# Substitutions in a nanobody directed at CyaY

The target is the iron-sulfur cluster assembly protein CyaY from Rhodospirillales.

Target sequence: MPLDSKTFETKAGKILHDIFEQIDDALGDIMDVDFEAGIVNIELENGSQYVINKQAPNLEIWLSSPVSGAKHFYFDEQQDSWIDTRTGEKLYDLLSNEMTSVSGTPFSLKLS

Starting nanobody, numbered sequentially like the target: EVQLVESGGGLVQAGGSLRLSCVASGITLEGQLLAWYRQPPGNERDWVATIYKDVGNYADSVKGRFTVSRDNAKNTLYLQMNSLEPEDTATYYCWDWFNDIWGQGTLVTVSS

Structure prediction before any mutation:
Amino acid sequence: MPLDSKTFETKAGKILHDIFEQIDDALGDIMDVDFEAGIVNIELENGSQYVINKQAPNLEIWLSSPVSGAKHFYFDEQQDSWIDTRTGEKLYDLLSNEMTSVSGTPFSLKLS
Amino acid sequence: EVQLVESGGGLVQAGGSLRLSCVASGITLEGQLLAWYRQPPGNERDWVATIYKDVGNYADSVKGRFTVSRDNAKNTLYLQMNSLEPEDTATYYCWDWFNDIWGQGTLVTVSS
Repeated sequence: MPLDSKTFETKAGKILHDIFEQIDDALGDIMDVDFEAGIVNIELENGSQYVINKQAPNLEIWLSSPVSGAKHFYFDEQQDSWIDTRTGEKLYDLLSNEMTSVSGTPFSLKLS
Repeated sequence: EVQLVESGGGLVQAGGSLRLSCVASGITLEGQLLAWYRQPPGNERDWVATIYKDVGNYADSVKGRFTVSRDNAKNTLYLQMNSLEPEDTATYYCWDWFNDIWGQGTLVTVSS
């Protein structure tokens, strides 16, 4: 069944808030983590940044990564997960791996 | 009508410089996540640079040589390209991430 706009907004909003809280709690002393106007922005000490937003017309979460570039995620109901449209990688896995790499600190986003 | 129009491309010798412009009409670039992509002949479109809140991200292949900037008063995105190499030959596109709007491209040819 296609995801309707209200369900998308609820699921995507919850995931962005969760990503913000977990990264800020764990890594907020070594990077600048912000959540404003529905956009998660993470500024690294090396002067690069992540941007994560809801792309509502596409029913997707979009990630701008200084490591991996532009990534688009749709919600896969069968996997109950946000899935990369091109690679099938889970959003939480990609972010966990990249946050570990850029911070030099083991980090893993946990499902709530 | 909403448009992004790139200009400033042309033929340049290796080691030279070019400045690309992307002028927006029908939308305001202030507050947007903006990007430059390039498509080398016969290849896929590759990420070059992104700017958000005046923080620029760069692909490894262009770091130190290219600078992305924005002039909100002129509603224009720029790409300053220095120390050009033949491998930089491509059609360069600007992209407004949140609005998901692409320009038509401007061709840059770097001769050896």

Every structure described here, and every gain, loss or lack of change, is a computational estimate and not a measurement.

Step 1. The substitution K53->Y, in the binder's CDR2, is predicted to diminish binding. The lysine forms a salt bridge with target D34, whereas the tyrosine finds no lasting partner, and the neighbouring binder residue Y52 loses its contact with target N41. Removing a positive charge opposite an aspartate may account for part of the loss. The starting design remains the incumbent.

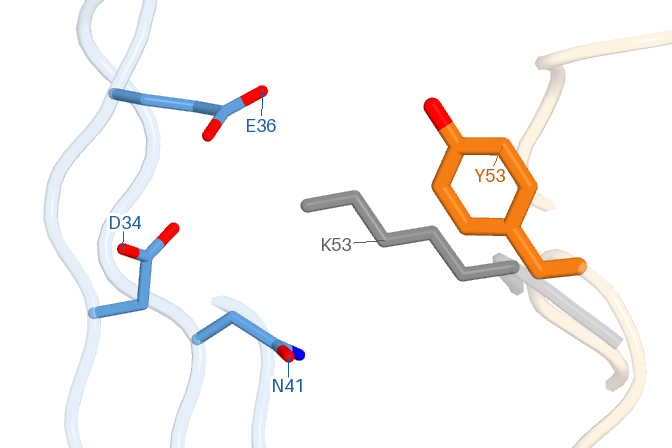
K53->Y beside target D34, E36 and N41, with the old side chain in gray, the new one in orange and target residues in blue. Here and below, any dashes link polar atoms that lie close in one sampled model; only those that persist from model to model count as bonds in the text.

Step 2. With K53->M in CDR2 and F98->W in CDR3, the modelled interface deteriorates sharply. No reliable placement of the binder is found. In the incumbent, F98 rests against target I39 and N53, and its backbone hydrogen-bonds to target Q55. The larger indole may crowd this site, while methionine cannot form the lysine's salt bridge, but the two effects cannot be separated.

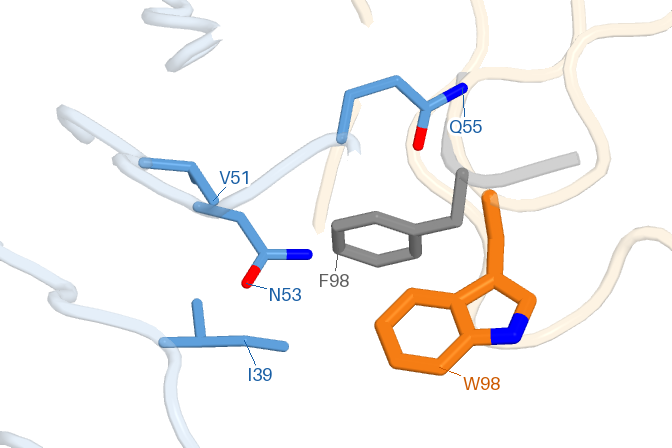
F98->W with target I39, V51, N53 and Q55.

Step 3. W97->R, in CDR3, brings a large predicted loss. The tryptophan lies against target W62, L63, S64 and A70 and hydrogen-bonds to target N53; with arginine, the complex has no dependable geometry. A flexible, charged side chain is probably a poor replacement for a flat ring on this uncharged patch of strand surface.

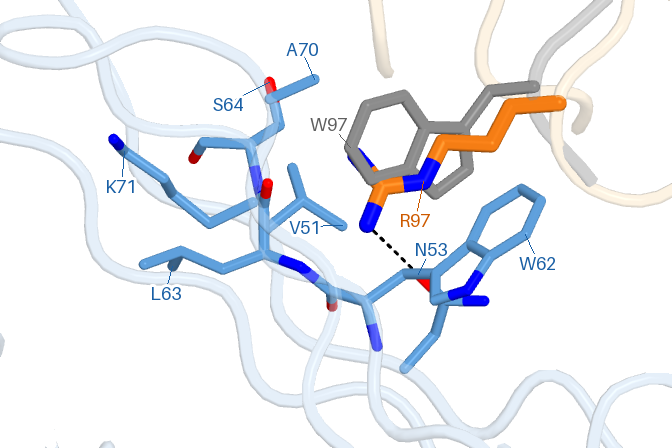
W97->R with target N53, W62, L63, S64 and A70.

Step 4. Together, N57->Y in CDR2 and W97->L are expected to reduce affinity greatly. The binding mode becomes uncertain. The original N57 touches target S48 and P66 and hydrogen-bonds to the backbone of target Q49, a short-range role that a bulky tyrosine may be unable to fill. Leucine keeps position 97 hydrophobic but offers less surface than tryptophan. Either substitution could be responsible.

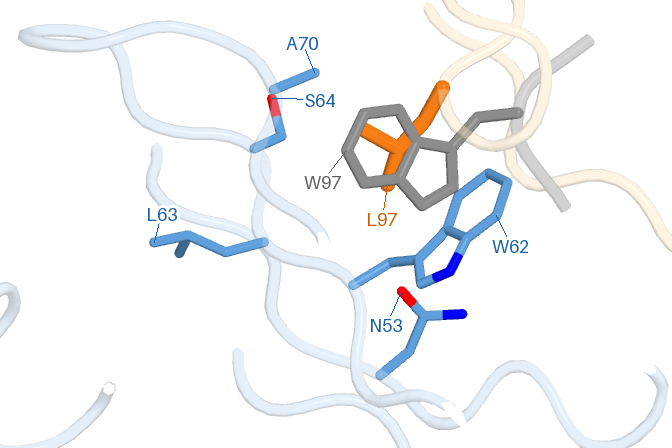
W97->L with target N53, W62, L63, S64 and A70.

Step 5. Combining K53->G with F98->D causes a large predicted loss. The model cannot settle the variant on the target. Glycine removes the charge facing target D34 and may loosen CDR2, while aspartate puts a carboxylate where a phenyl ring met the nonpolar target I39. Both are plausible costs, and their shares are unknown.

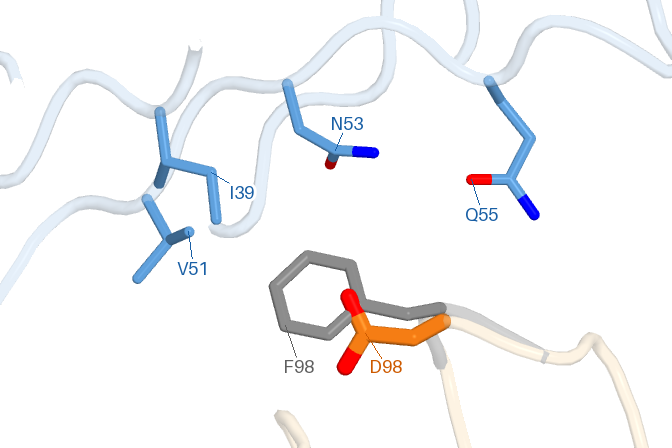
F98->D, overlaid on the earlier design's pose, with target I39, V51, N53 and Q55.

Step 6. The CDR2 pair I51->V and Y52->L is predicted to diminish binding severely. No trustworthy complex emerges. The binder's I51 only grazes target Q49, but Y52 spreads across target N41, Q49 and V51 and makes a backbone hydrogen bond to Q49. Loss of the broad ring is the more obvious suspect, although shortening I51 could also disturb the loop.

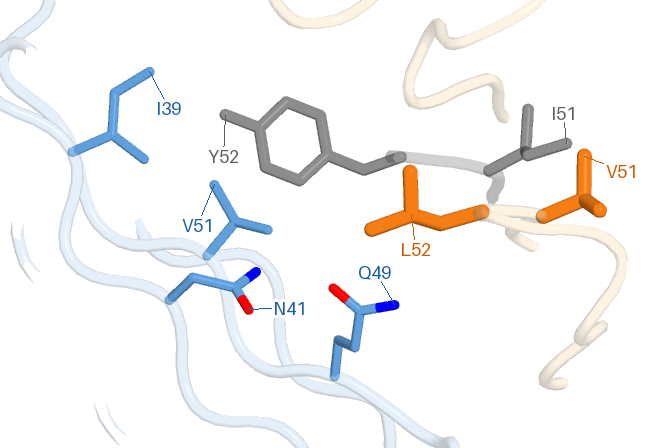
Y52->L and I51->V with target I39, N41, Q49 and V51.

Step 7. V55->L, in CDR2, is expected to enhance affinity. Leucine preserves valine's contact and backbone hydrogen bond with target Q49 and also reaches target E43. The longer side chain appears to cover more of the target without upsetting the backbone pairing in this setting. The substitution is carried forward, and the L55 design becomes the incumbent.

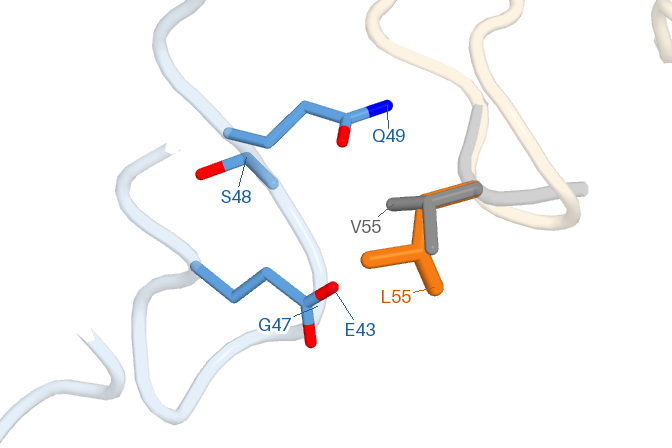
V55->L with target E43, G47, S48 and Q49.

Step 8. When K53->N accompanies the reversal L55->V, the modelled interface deteriorates greatly. Valine now touches target G47, and position 55 loses its hold on target E43 and Q49. In the incumbent, K53 only brushes target D34 and N41; the asparagine is similarly marginal, beside target Q49. The changed contacts suggest that CDR2 has shifted. This variant differs from the start only at position 53, so undoing the previous gain is unlikely to be the whole cause.

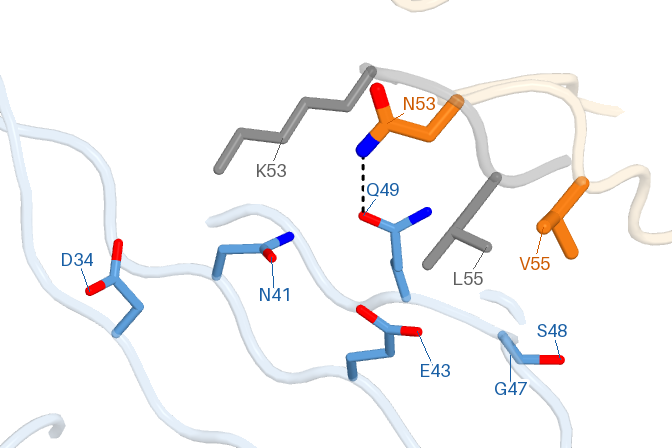
L55->V and K53->N with target D34, N41, E43, G47 and Q49.

Step 9. W97->F gives a predicted loss. Phenylalanine still covers target W62, L63, S64 and A70, but it lacks the indole NH that bonded to target N53, and the backbone hydrogen bond to target Q55 also disappears. Elsewhere, binder L33 in CDR1 meets target S64, framework W47 meets target S68, and framework Y37 hydrogen-bonds to the backbone of target A70. With L55 present, these additions apparently do not make up for what is lost.

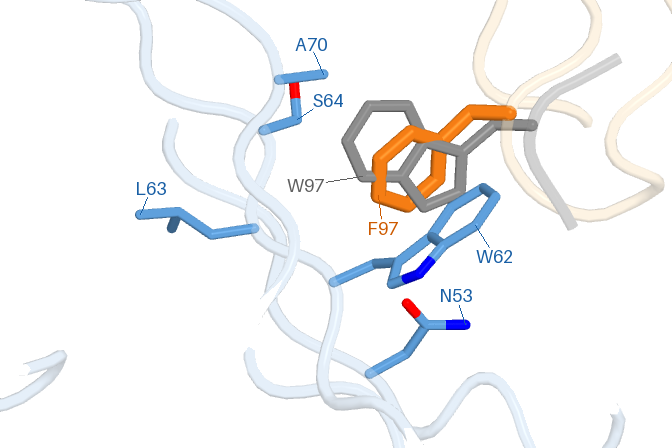
W97->F with target N53, W62, L63, S64 and A70.

Step 10. K53->N alone is expected to reduce affinity. The lysine's faint contacts with target D34 and N41 give way to an equally faint one with N41, which explains little. A longer-range attraction to the acidic target surface, or an influence on loop shape, may be involved. The loss is smaller than in step 8, where position 55 was valine.

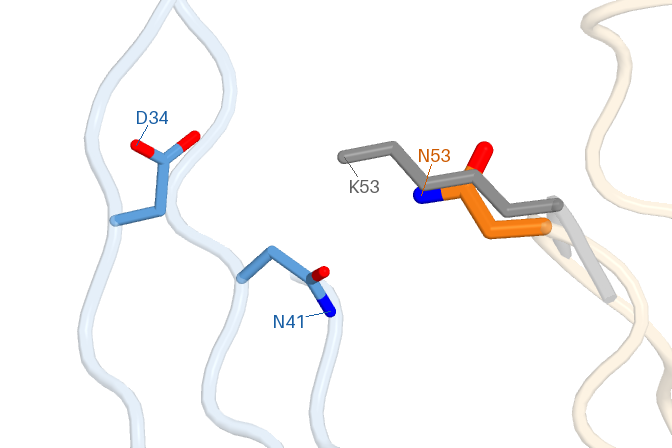
K53->N with target D34 and N41.

Step 11. A large predicted loss follows L55->V with W97->L. Valine touches target S48 and Q49 and keeps the backbone hydrogen bond, but no longer reaches target E43. Leucine at 97 retains only the backbone bond to target Q55, giving up the N53 bond and the whole patch around target W62. Binder Y37 again bonds to target A70, so that bond alone is no sign of improvement. The uncovered patch suggests that hydrophobicity without a ring is insufficient at 97.

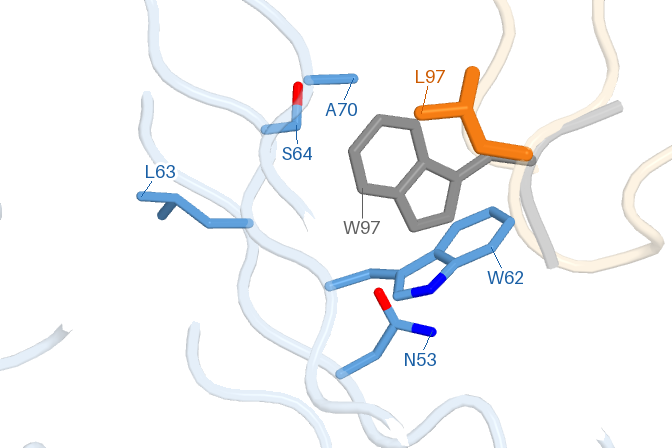
W97->L with target N53, W62, L63, S64 and A70.

Step 12. Y52->R, together with D100->E in CDR3, is predicted to diminish binding sharply. The binder's position can no longer be assigned with confidence. Arginine replaces the ring lying over target N41, Q49 and V51, and glutamate lengthens a side chain that sits against target W62. As in step 6, a large loss accompanies removal of Y52, but a second substitution again prevents firm attribution.

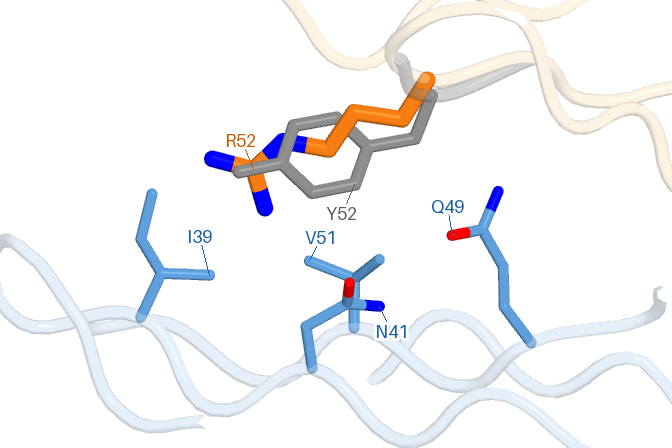
Y52->R, overlaid on the earlier design's pose, with target I39, N41, Q49 and V51.

Step 13. With L55->I and F98->L, the modelled interface deteriorates markedly. Isoleucine keeps the contacts of L55 and adds target S48, and binder K53 regains its salt bridge with target D34. Leucine at 98 still touches target I39 and N53, but loses target V51 and the backbone hydrogen bond to Q55. The contacts point toward position 98, though neither substitution is tested alone. Restoring the salt bridge does not rescue the variant.

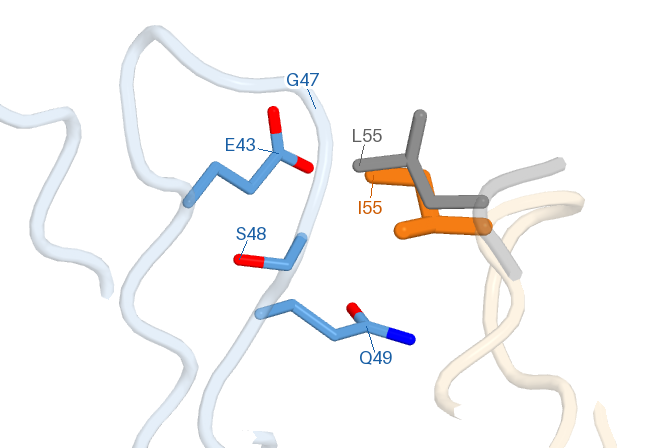
L55->I with target E43, G47, S48 and Q49.

Step 14. The pair L55->V and W97->F is predicted to boost binding. F97 covers target W62, L63, S64 and A70 and, unlike in step 9, keeps the backbone hydrogen bond to target Q55, although the N53 bond is lost. Binder L33 meets target S64, Y37 bonds to the backbone of target A70, and framework E44 forms a salt bridge with target R86. CDR2 gives ground: V55 trades target E43 and Q49 for G47, Y52 leaves target N41, and both Y52 and N57 lose their hydrogen bonds to Q49. The smaller ring may let the binder settle toward its framework face, a shift that L55 perhaps hinders. Both substitutions are kept in the new incumbent.

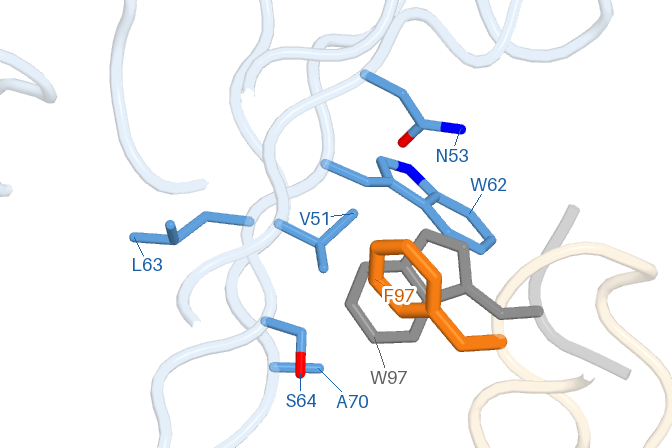
W97->F with target V51, N53, W62, L63, S64 and A70.

Step 15. E30->S, in CDR1, leaves predicted binding essentially unchanged. Neither side chain makes a persistent contact with the target, consistent with a position outside the interface. The backbone hydrogen bonds from binder F97 and F98 to target Q55 drop out of this model, which suggests that they are not decisive by themselves. The substitution is not retained.

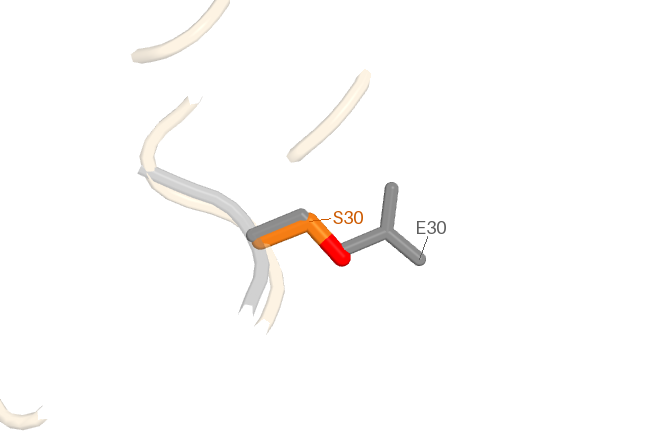
E30->S, with no target residue near enough to be drawn.

Step 16. L33->M with N57->R is expected to reduce affinity substantially. The model offers no credible arrangement of the two proteins. In the incumbent, L33 lies against target V51 and S64, while N57 hydrogen-bonds to target S48 and touches P66. Both replacements are longer and more flexible and may not fit these close contacts, but the loss cannot be assigned to either one.

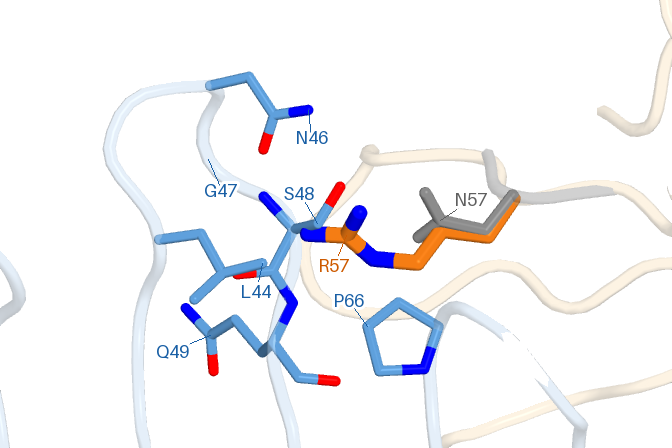
N57->R, overlaid on the earlier design's pose, with target G47, S48, Q49 and P66.

Step 17. K53->Y and D100->Y together produce a large predicted loss. The docking geometry is again unresolved. K53 lies against target Q49 in the incumbent, and D100 against target W62. A tyrosine at 100 might in principle stack on that tryptophan, but could equally crowd it. Since K53->Y was already unfavorable in step 1, the effect of D100->Y remains uncertain.

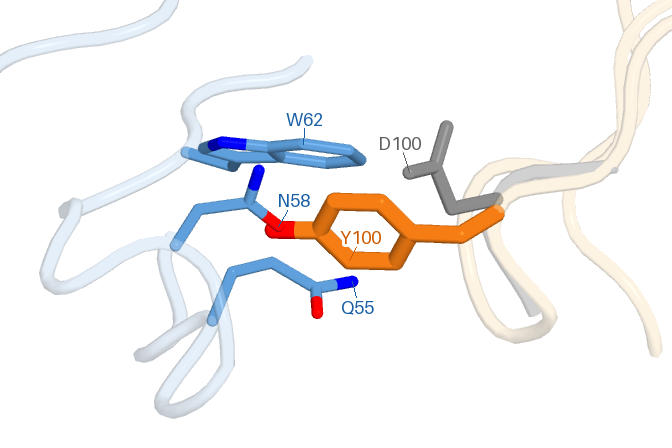
D100->Y, overlaid on the earlier design's pose, with target Q55, N58 and W62.

The best design overall is the one from step 14: EVQLVESGGGLVQAGGSLRLSCVASGITLEGQLLAWYRQPPGNERDWVATIYKDVGNYADSVKGRFTVSRDNAKNTLYLQMNSLEPEDTATYYCWDFFNDIWGQGTLVTVSS

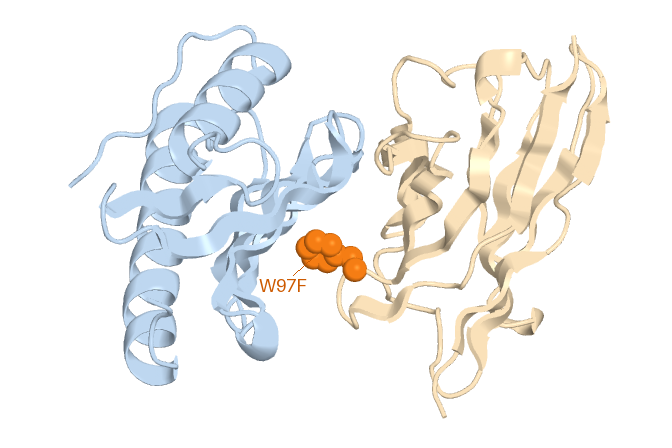
The whole final complex, with the target in pale blue, the binder in pale orange and the side chain that differs from the start as orange spheres.

Because position 55 has returned to valine, this design differs from the start only by W97->F. Its interface is modelled with confidence, and its predicted binding is far better than that of the start. The same substitution is unfavorable beside L55, so the two positions need to be judged together.

The predictions favor a binder that covers CyaY's strand surface with aromatic side chains. At the centre, binder position 97 needs a ring against target W62, L63, S64 and A70, preferably phenylalanine paired with V55; with tryptophan there, L55 is preferred. Binder W95 also covers target W62 and A70, while F98, Y52 and L33 gather around target V51. The case for keeping these last three rests on paired substitutions, and W95 is untested.

At the edges, the predictions favor lysine at binder position 53, even without its salt bridge. They support, less directly, the compact N57 beside target S48 and P66 and D100 beside target W62. The framework also takes part, though it is never varied: Y37 bonds to target A70, W47 lies along target V67, S68 and G69, and E44 pairs with target R86. Binder position 30 tolerates serine. The changes to avoid are arginine or leucine at 97, tyrosine or asparagine at 53, and combining L55 with F97.